# A minibinder against translation elongation factor 2

The target is translation elongation factor 2 (EF-2/EF-G) from Actinomycetes, possibly a single domain of it.

Target sequence: MREAAAAAGVNLLEPIDDVTVQVPDDLVGSVMSDLAARRGRVLGTDKADEGRTVVRAEIPEVELTRYAIDLRSLSHGAGTFTRQFARYEPMPESAAARVRRSA

Starting binder: GSLSYEEAIRRVRRVLRKYGVKEVYIVPGPDYPDRPYILPKSDEPVDEEELAEEIRRILRRWLQ

Predicted structure:
């Protein structure tokens, strides 16, 4: 079988992180859009301190390489985040191609 | 040169057959893409270091 689905025996996985991002309320939409562009799955939001919101998401670890810098830029220094390994998931072919060139 | 994803997977599968290994999980490690963790799933004894090195050579060509 030459099909990719018939590649039984070879399982390429990538780490997925649980991420929380705390930003001012007016930046939540921008943060969610940015996370979605990084193959992130937004799980929800919660209120934090006055005028601030926590966004929770699951994101492939490779998409977080520059996130500290990118979040600082997007949030004008007001955003913070945490990350923690959650699980491994199958790595899609399109993601594998991007990793190849970005390295 | 670089390999396509399909070519890389085909070559890895060929390595599995050479070593009698039914499947492998390949997880990016701290030196990804250069040193992914190679986790063979087999009840049979296998030289995991040789297997991992052969797979690593293929992945470097794919991920370069």
């Amino acid at each position: 079988m030459r099909e990719a689905a018939a590649a039984a025996g070879v399982n390429l996985l990538e780490p997925i992180d649980d991420v929380t991002v705390q930003v001012p309320d007016d930046l939540v939409g921008s943060v969610m859009s940015d996370l979605a562009a990084r193959r992130g799955r937004v799980l929800g939001t919660d209120k934090a301190d006055e005028g601030r919101t926590v966004v929770r998401a699951e994101i492939p670890e490779v998409e977080l390489t520059r996130y500290a810098i990118d979040l600082r830029s997007l949030s004008h220094g007001a955003g913070t985040f945490t990350r923690q390994f959650a699980r491994y998931e199958p790595m899609p072919e399109s993601a594998a191609a991007r990793v190849r060139r970005s390295a | 040169g670089s390999l396509s994803y399909e070519e890389a997977i085909r070559r890895v599968r060929r390595v599995l057959r050479k070593y009698g290994v039914k499947e492998v999980y390949i997880v990016p490690g701290p030196d990804y893409p250069d040193r992914p963790y190679i986790l063979p799933k087999s009840d049979e004894p296998v030289d995991e270091e040789e297997l991992a090195e052969e797979i690593r050579r293929i992945l470097r060509r794919w991920l370069q």

All structures and effects on binding described here are computational predictions rather than measurements.

## Strand 1 and helix 1

If Glu23→Lys is engineered into the binder, the target is predicted to find it a looser partner. Glu23, in strand 1, rests against target Gly9 and hydrogen-bonds to Asn11. With lysine, the complex cannot be modelled reliably. Losing the carboxylate, a hydrogen-bond acceptor, may contribute.

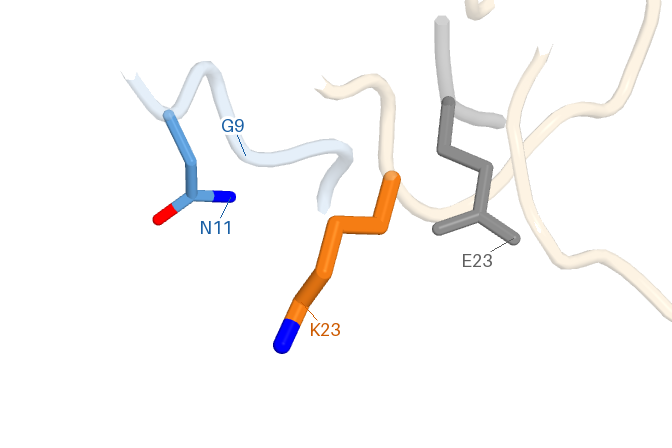
Glu23→Lys beside target Gly9 and Asn11, with the old side chain gray, the new one orange and target residues blue. Each close-up shows one of several predicted models, with close polar atoms joined by dashes; only those that persist from model to model count as bonds in the text.

For Tyr25→Gln, predicted binding is weakened relative to the parent sequence, the best design so far. The strand 1 tyrosine lies against target Asn11 and Leu13, whereas the mutant has no dependable docked position. Flexible, polar glutamine is probably a poor substitute for a broad ring.

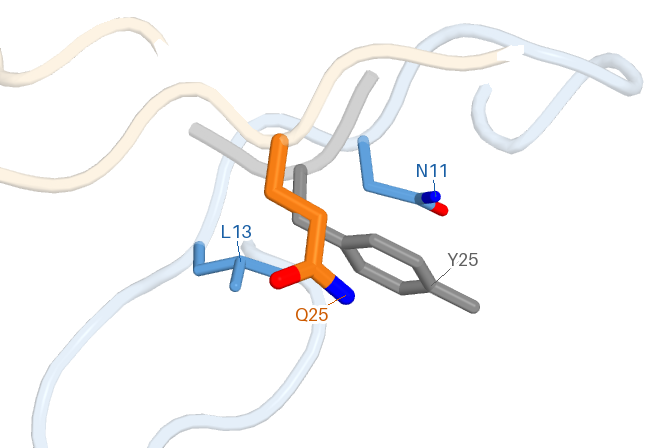
Tyr25→Gln with target Asn11 and Leu13.

Ala8→Met yields a binder expected to grip the target more firmly. Alanine in helix 1 makes no lasting target contact, but methionine just reaches target Leu12. The longer nonpolar chain may extend the hydrophobic surface around that leucine. The replacement is carried forward.

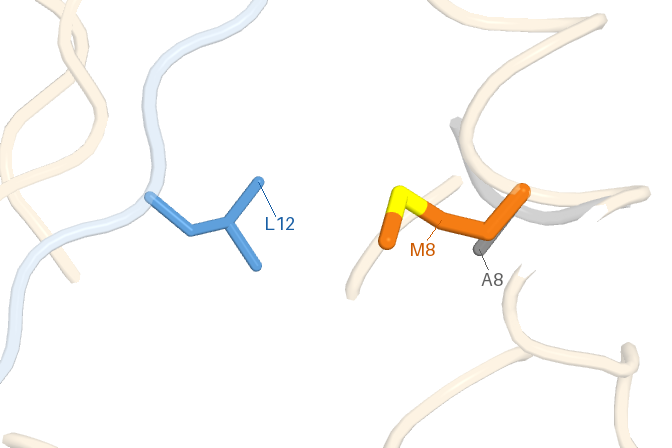
Ala8→Met with target Leu12.

In the Leu16→Asn/Glu23→Tyr mutant, the modelled hold on the target is far weaker. Leu16 in helix 1 and Glu23 in strand 1 both contact target Gly9 in the parent, and the mutant's placement is uncertain. Lost nonpolar packing or the bulky new ring could be responsible.

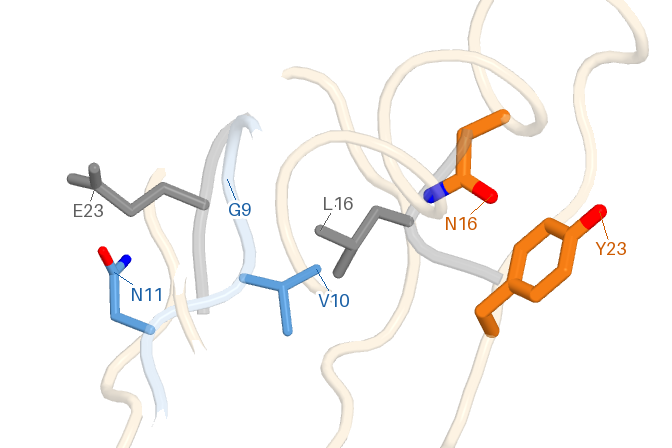
Leu16→Asn/Glu23→Tyr laid onto the earlier design's pose, with target Gly9, Val10 and Asn11.

## The strands and neighboring loops

With Gly29→Tyr, the target is predicted to find the binder a tighter partner. This loop glycine, just past strand 1, has no consistent target contact. Tyrosine meets target Glu14, Pro15, Val62 and Val99, apparently covering an unused, largely nonpolar patch. It joins the parent sequence.

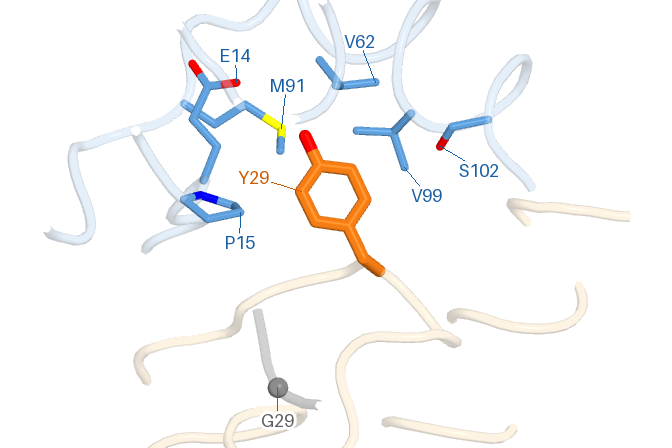
Gly29→Tyr, with the old binder laid onto the new pose, near target Glu14, Pro15, Val62, Met91, Val99 and Ser102.

The computed verdict on Tyr25→Leu is weaker binding than the parent. Leucine keeps the contact with target Asn11 but loses Leu13, although binder Pro28 gains one with target Leu12. Since glutamine also falls short here, the ring's reach and shape seem to matter beyond hydrophobicity alone.

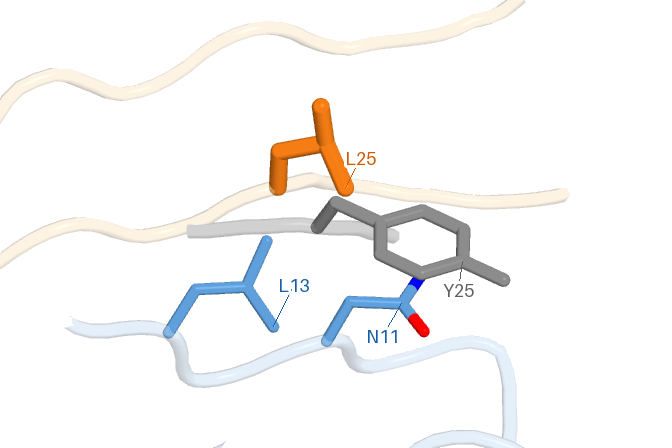
Tyr25→Leu with target Asn11 and Leu13.

Ser2→Asp gives a binder predicted to grip about as firmly as the parent. Ser2, in the amino-terminal loop, hydrogen-bonds to target Arg100. Aspartate forms no persistent contact despite its complementary charge, which suggests that the serine's bond contributes little. The parent keeps serine.

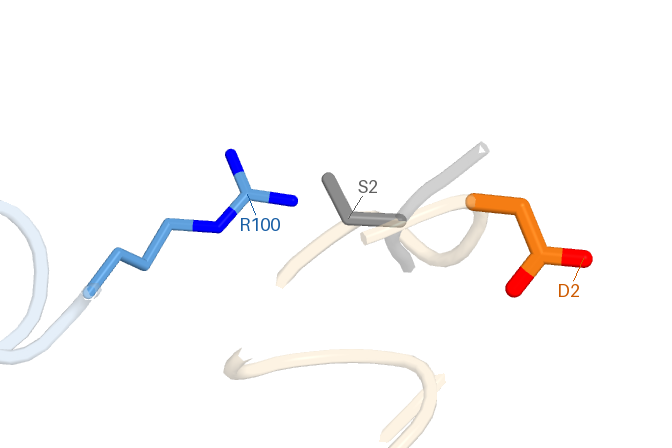
Ser2→Asp with target Arg100.

In the Leu3→Ile/Pro28→Val mutant, the binder's hold is predicted to be stronger. Loop residue 3 only grazes target Arg100 in either form. In strand 1, Pro28 leans on target Met91, whereas Val28 forms a backbone hydrogen bond with target Leu13. Valine supplies the amide hydrogen that proline lacks, plausibly extending the strand pairing, though neither replacement is tested alone.

Binder Tyr29 also trades target Glu14 for packing and a hydrogen bond with Tyr88, while binder Leu16 and Tyr25 lose contact with target Gly9 and Leu13, respectively. Both replacements are kept.

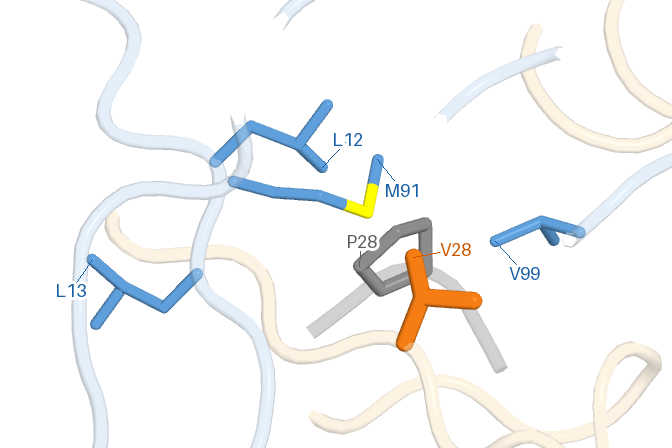
Pro28→Val with target Leu12, Leu13, Met91 and Val99.

Introducing Val27→Lys is expected to make the binder a looser partner. This strand 1 valine sits against target Leu13 and Tyr88, and lysine retains only Tyr88. The hydrogen bond from binder Glu23 to target Asn11 also disappears. A branched, nonpolar side chain probably suits this hydrophobic spot better than a long, charged one.

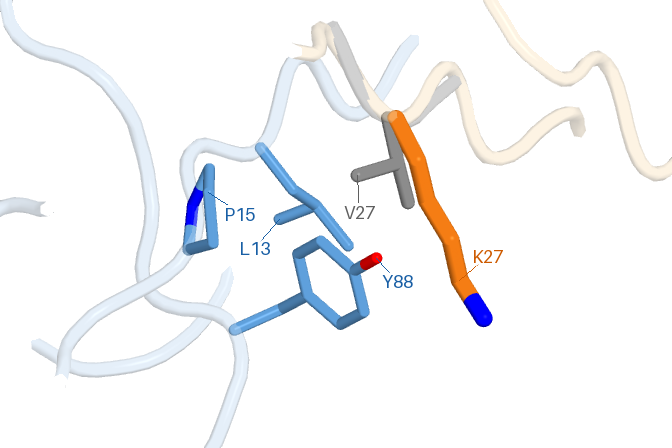
Val27→Lys with target Leu13, Pro15 and Tyr88.

For Glu23→Lys/Tyr37→Lys, computed binding is essentially unchanged, and the parent stands. Lys23 merely brushes target Gly9 and Asn11, without glutamate's hydrogen bond. In strand 2, Lys37 lightly touches target Tyr88, where tyrosine had no stable contact. Lys37 may offset the cost of Lys23 seen earlier, but the parent has also changed since then.

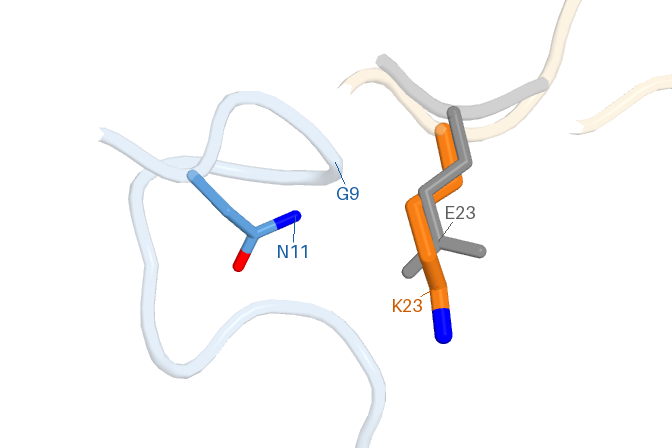
Glu23→Lys with target Gly9 and Asn11.

## Helix packing and the paired strand

Leu59→Met produces a binder predicted to grip more firmly. Leu59 in helix 2 does not steadily engage the target, while methionine makes glancing contact with target Leu12. Its flexible chain may fit better around that leucine, although small gains and losses elsewhere leave the cause uncertain. Met59 enters the parent sequence.

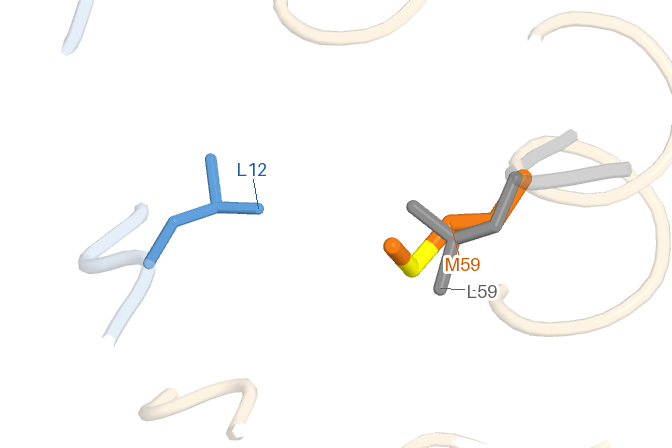
Leu59→Met with target Leu12.

In the Leu16→Ile/Ile26→Phe mutant, the predicted hold is much weaker. Residue 16 still contacts target Gly9. In strand 1, Phe26 preserves isoleucine's backbone bonds to target Asn11 and Leu13 and its packing on Leu12, and adds Val10, while binder Pro30 loses target Pro15. These contacts do not explain so large a decline. The ring may crowd the interface, or β-branched Ile16 may strain helix 1.

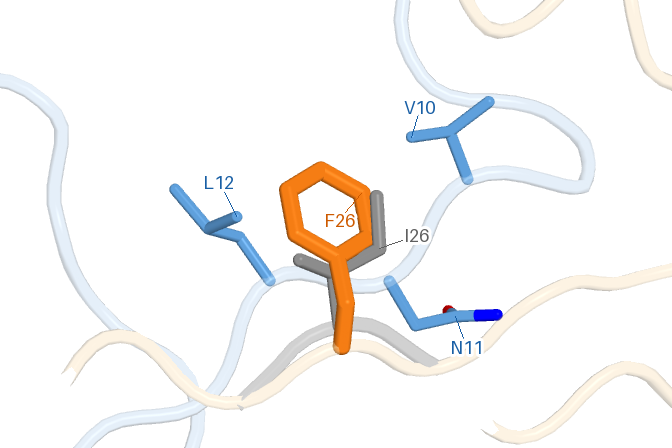
Ile26→Phe with target Val10, Asn11 and Leu12.

If Val28→Trp is built in, the target is expected to find the binder a far looser partner. Tryptophan retains valine's backbone bond to target Leu13 and its contacts with Met91 and Val99, and also reaches Val62. However, binder Tyr5 loses target Leu12, and binder Pro33 loses target Val99. The indole may be too large, displacing its neighbors.

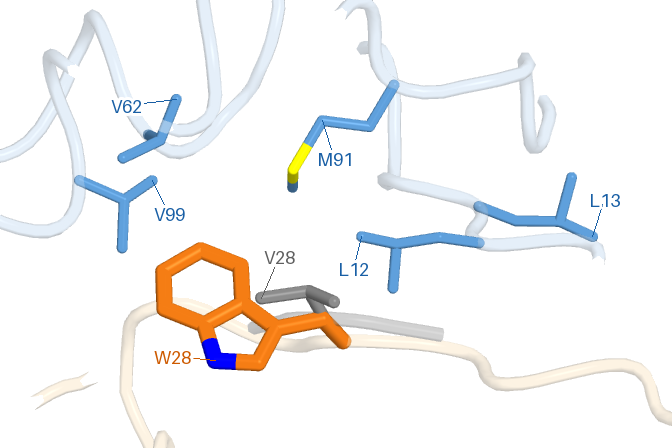
Val28→Trp with target Leu12, Leu13, Val62, Met91 and Val99.

For Trp62→Gln, predicted binding is greatly weakened. Trp62 in helix 2 lies against target Ala96 and Arg100, with a backbone-mediated hydrogen bond to Arg100. Glutamine loses that bond and only skims Ala96, Ala97 and Arg100. The broad indole probably covers the alanine and the arginine's long side chain as a slender amide cannot.

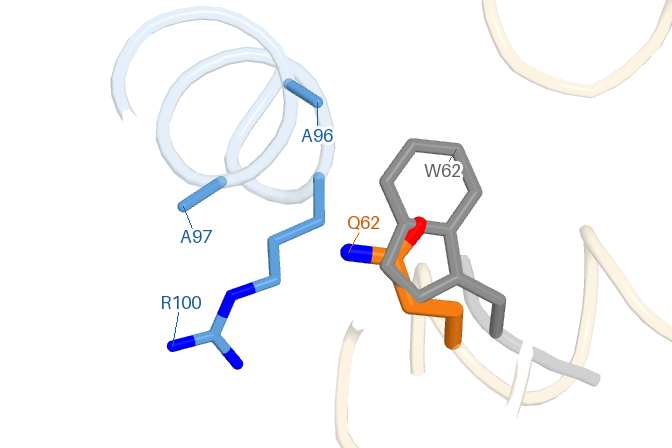
Trp62→Gln with target Ala96, Ala97 and Arg100.

Tyr25→His/Val28→Ser yields a binder modelled to grip far less firmly. His25 still meets target Asn11 and Leu13. Ser28 keeps the backbone bond to Leu13 but gives up Met91 and Val99, and binder Val24 loses a hydrogen bond to target Asn11. Lost nonpolar packing at position 28 is a plausible cause, though histidine may share the responsibility.

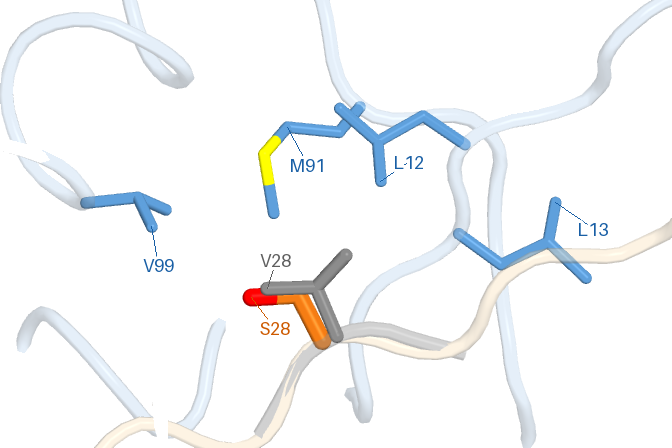
Val28→Ser with target Leu12, Leu13, Met91 and Val99.

## The amino-terminal loop and the strands

In the Ile3→Val/Val27→Ile mutant, the computed hold is about the same. Residue 3 remains in marginal contact with target Arg100, and Ile27 meets target Leu13 and Tyr88 as valine does. Both replacements preserve branched, nonpolar chemistry, which may explain the tolerance. Neither is adopted.

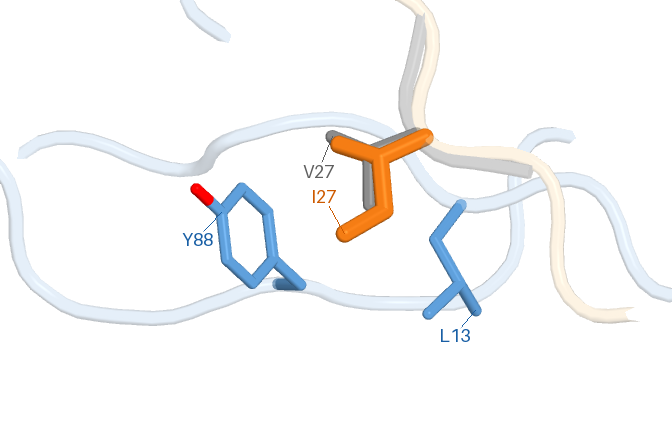
Val27→Ile with target Leu13 and Tyr88.

With Ser2→Gly/Tyr37→Lys, the target is predicted to find the binder a tighter partner. Glycine gives up serine's hydrogen bond to target Arg100, but neighboring Ile3 gains one through the backbone. Lys37 again grazes target Tyr88, and binder Val28 gains target Leu12. A more flexible terminus may settle better against Arg100, although the two contributions cannot be separated. Both replacements are retained.

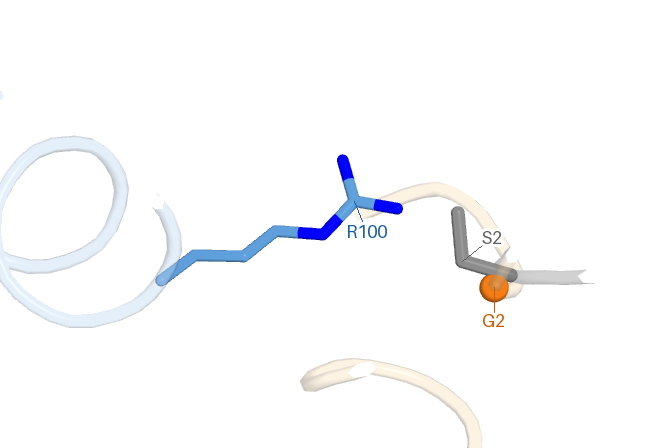
Ser2→Gly with target Arg100.

## What the target favors

The best design carries Ser2→Gly/Leu3→Ile/Ala8→Met/Pro28→Val/Gly29→Tyr/Tyr37→Lys/Leu59→Met. It is predicted to bind far better than the starting binder, with a confidently modelled interface.

Final binder: GGISYEEMIRRVRRVLRKYGVKEVYIVVYPDYPDRPKILPKSDEPVDEEELAEEIRRIMRRWLQ

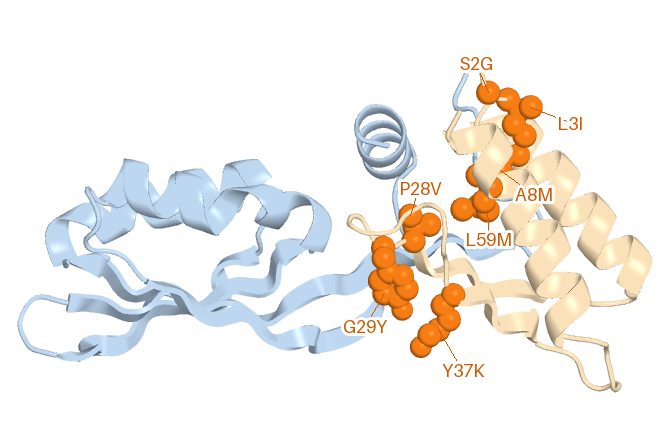
The final complex, with the target pale blue, the binder pale orange and side chains that differ from the start as orange spheres.

The predictions favor a binder strand whose residues 24, 26 and 28 pair through their backbones with target Gly9, Asn11 and Leu13. Along that strand, they favor glutamate at 23 beside target Asn11, tyrosine at 25 across Asn11 and Leu13, and compact, branched nonpolar residues at 26 to 28, with Val28 fitting among target Leu12, Met91 and Val99.

Around the strand, the models prefer binder Tyr29 against target Pro15 and Tyr88, Trp62 against target Ala96 and Arg100, and methionines at 8 and 59 near target Leu12. The predicted benefits of Gly2, Ile3, Val28 and Lys37 come only from paired replacements.

The predictions argue against glutamine or leucine at 25, lysine at 27, tryptophan at 28 and glutamine at 62. Phe26, Ser28 and replacements of Leu16 are also suspect, though each appears only in double mutants. Added bulk seems to help where it reaches unused target surface, and to hurt where the paired strands already fit closely.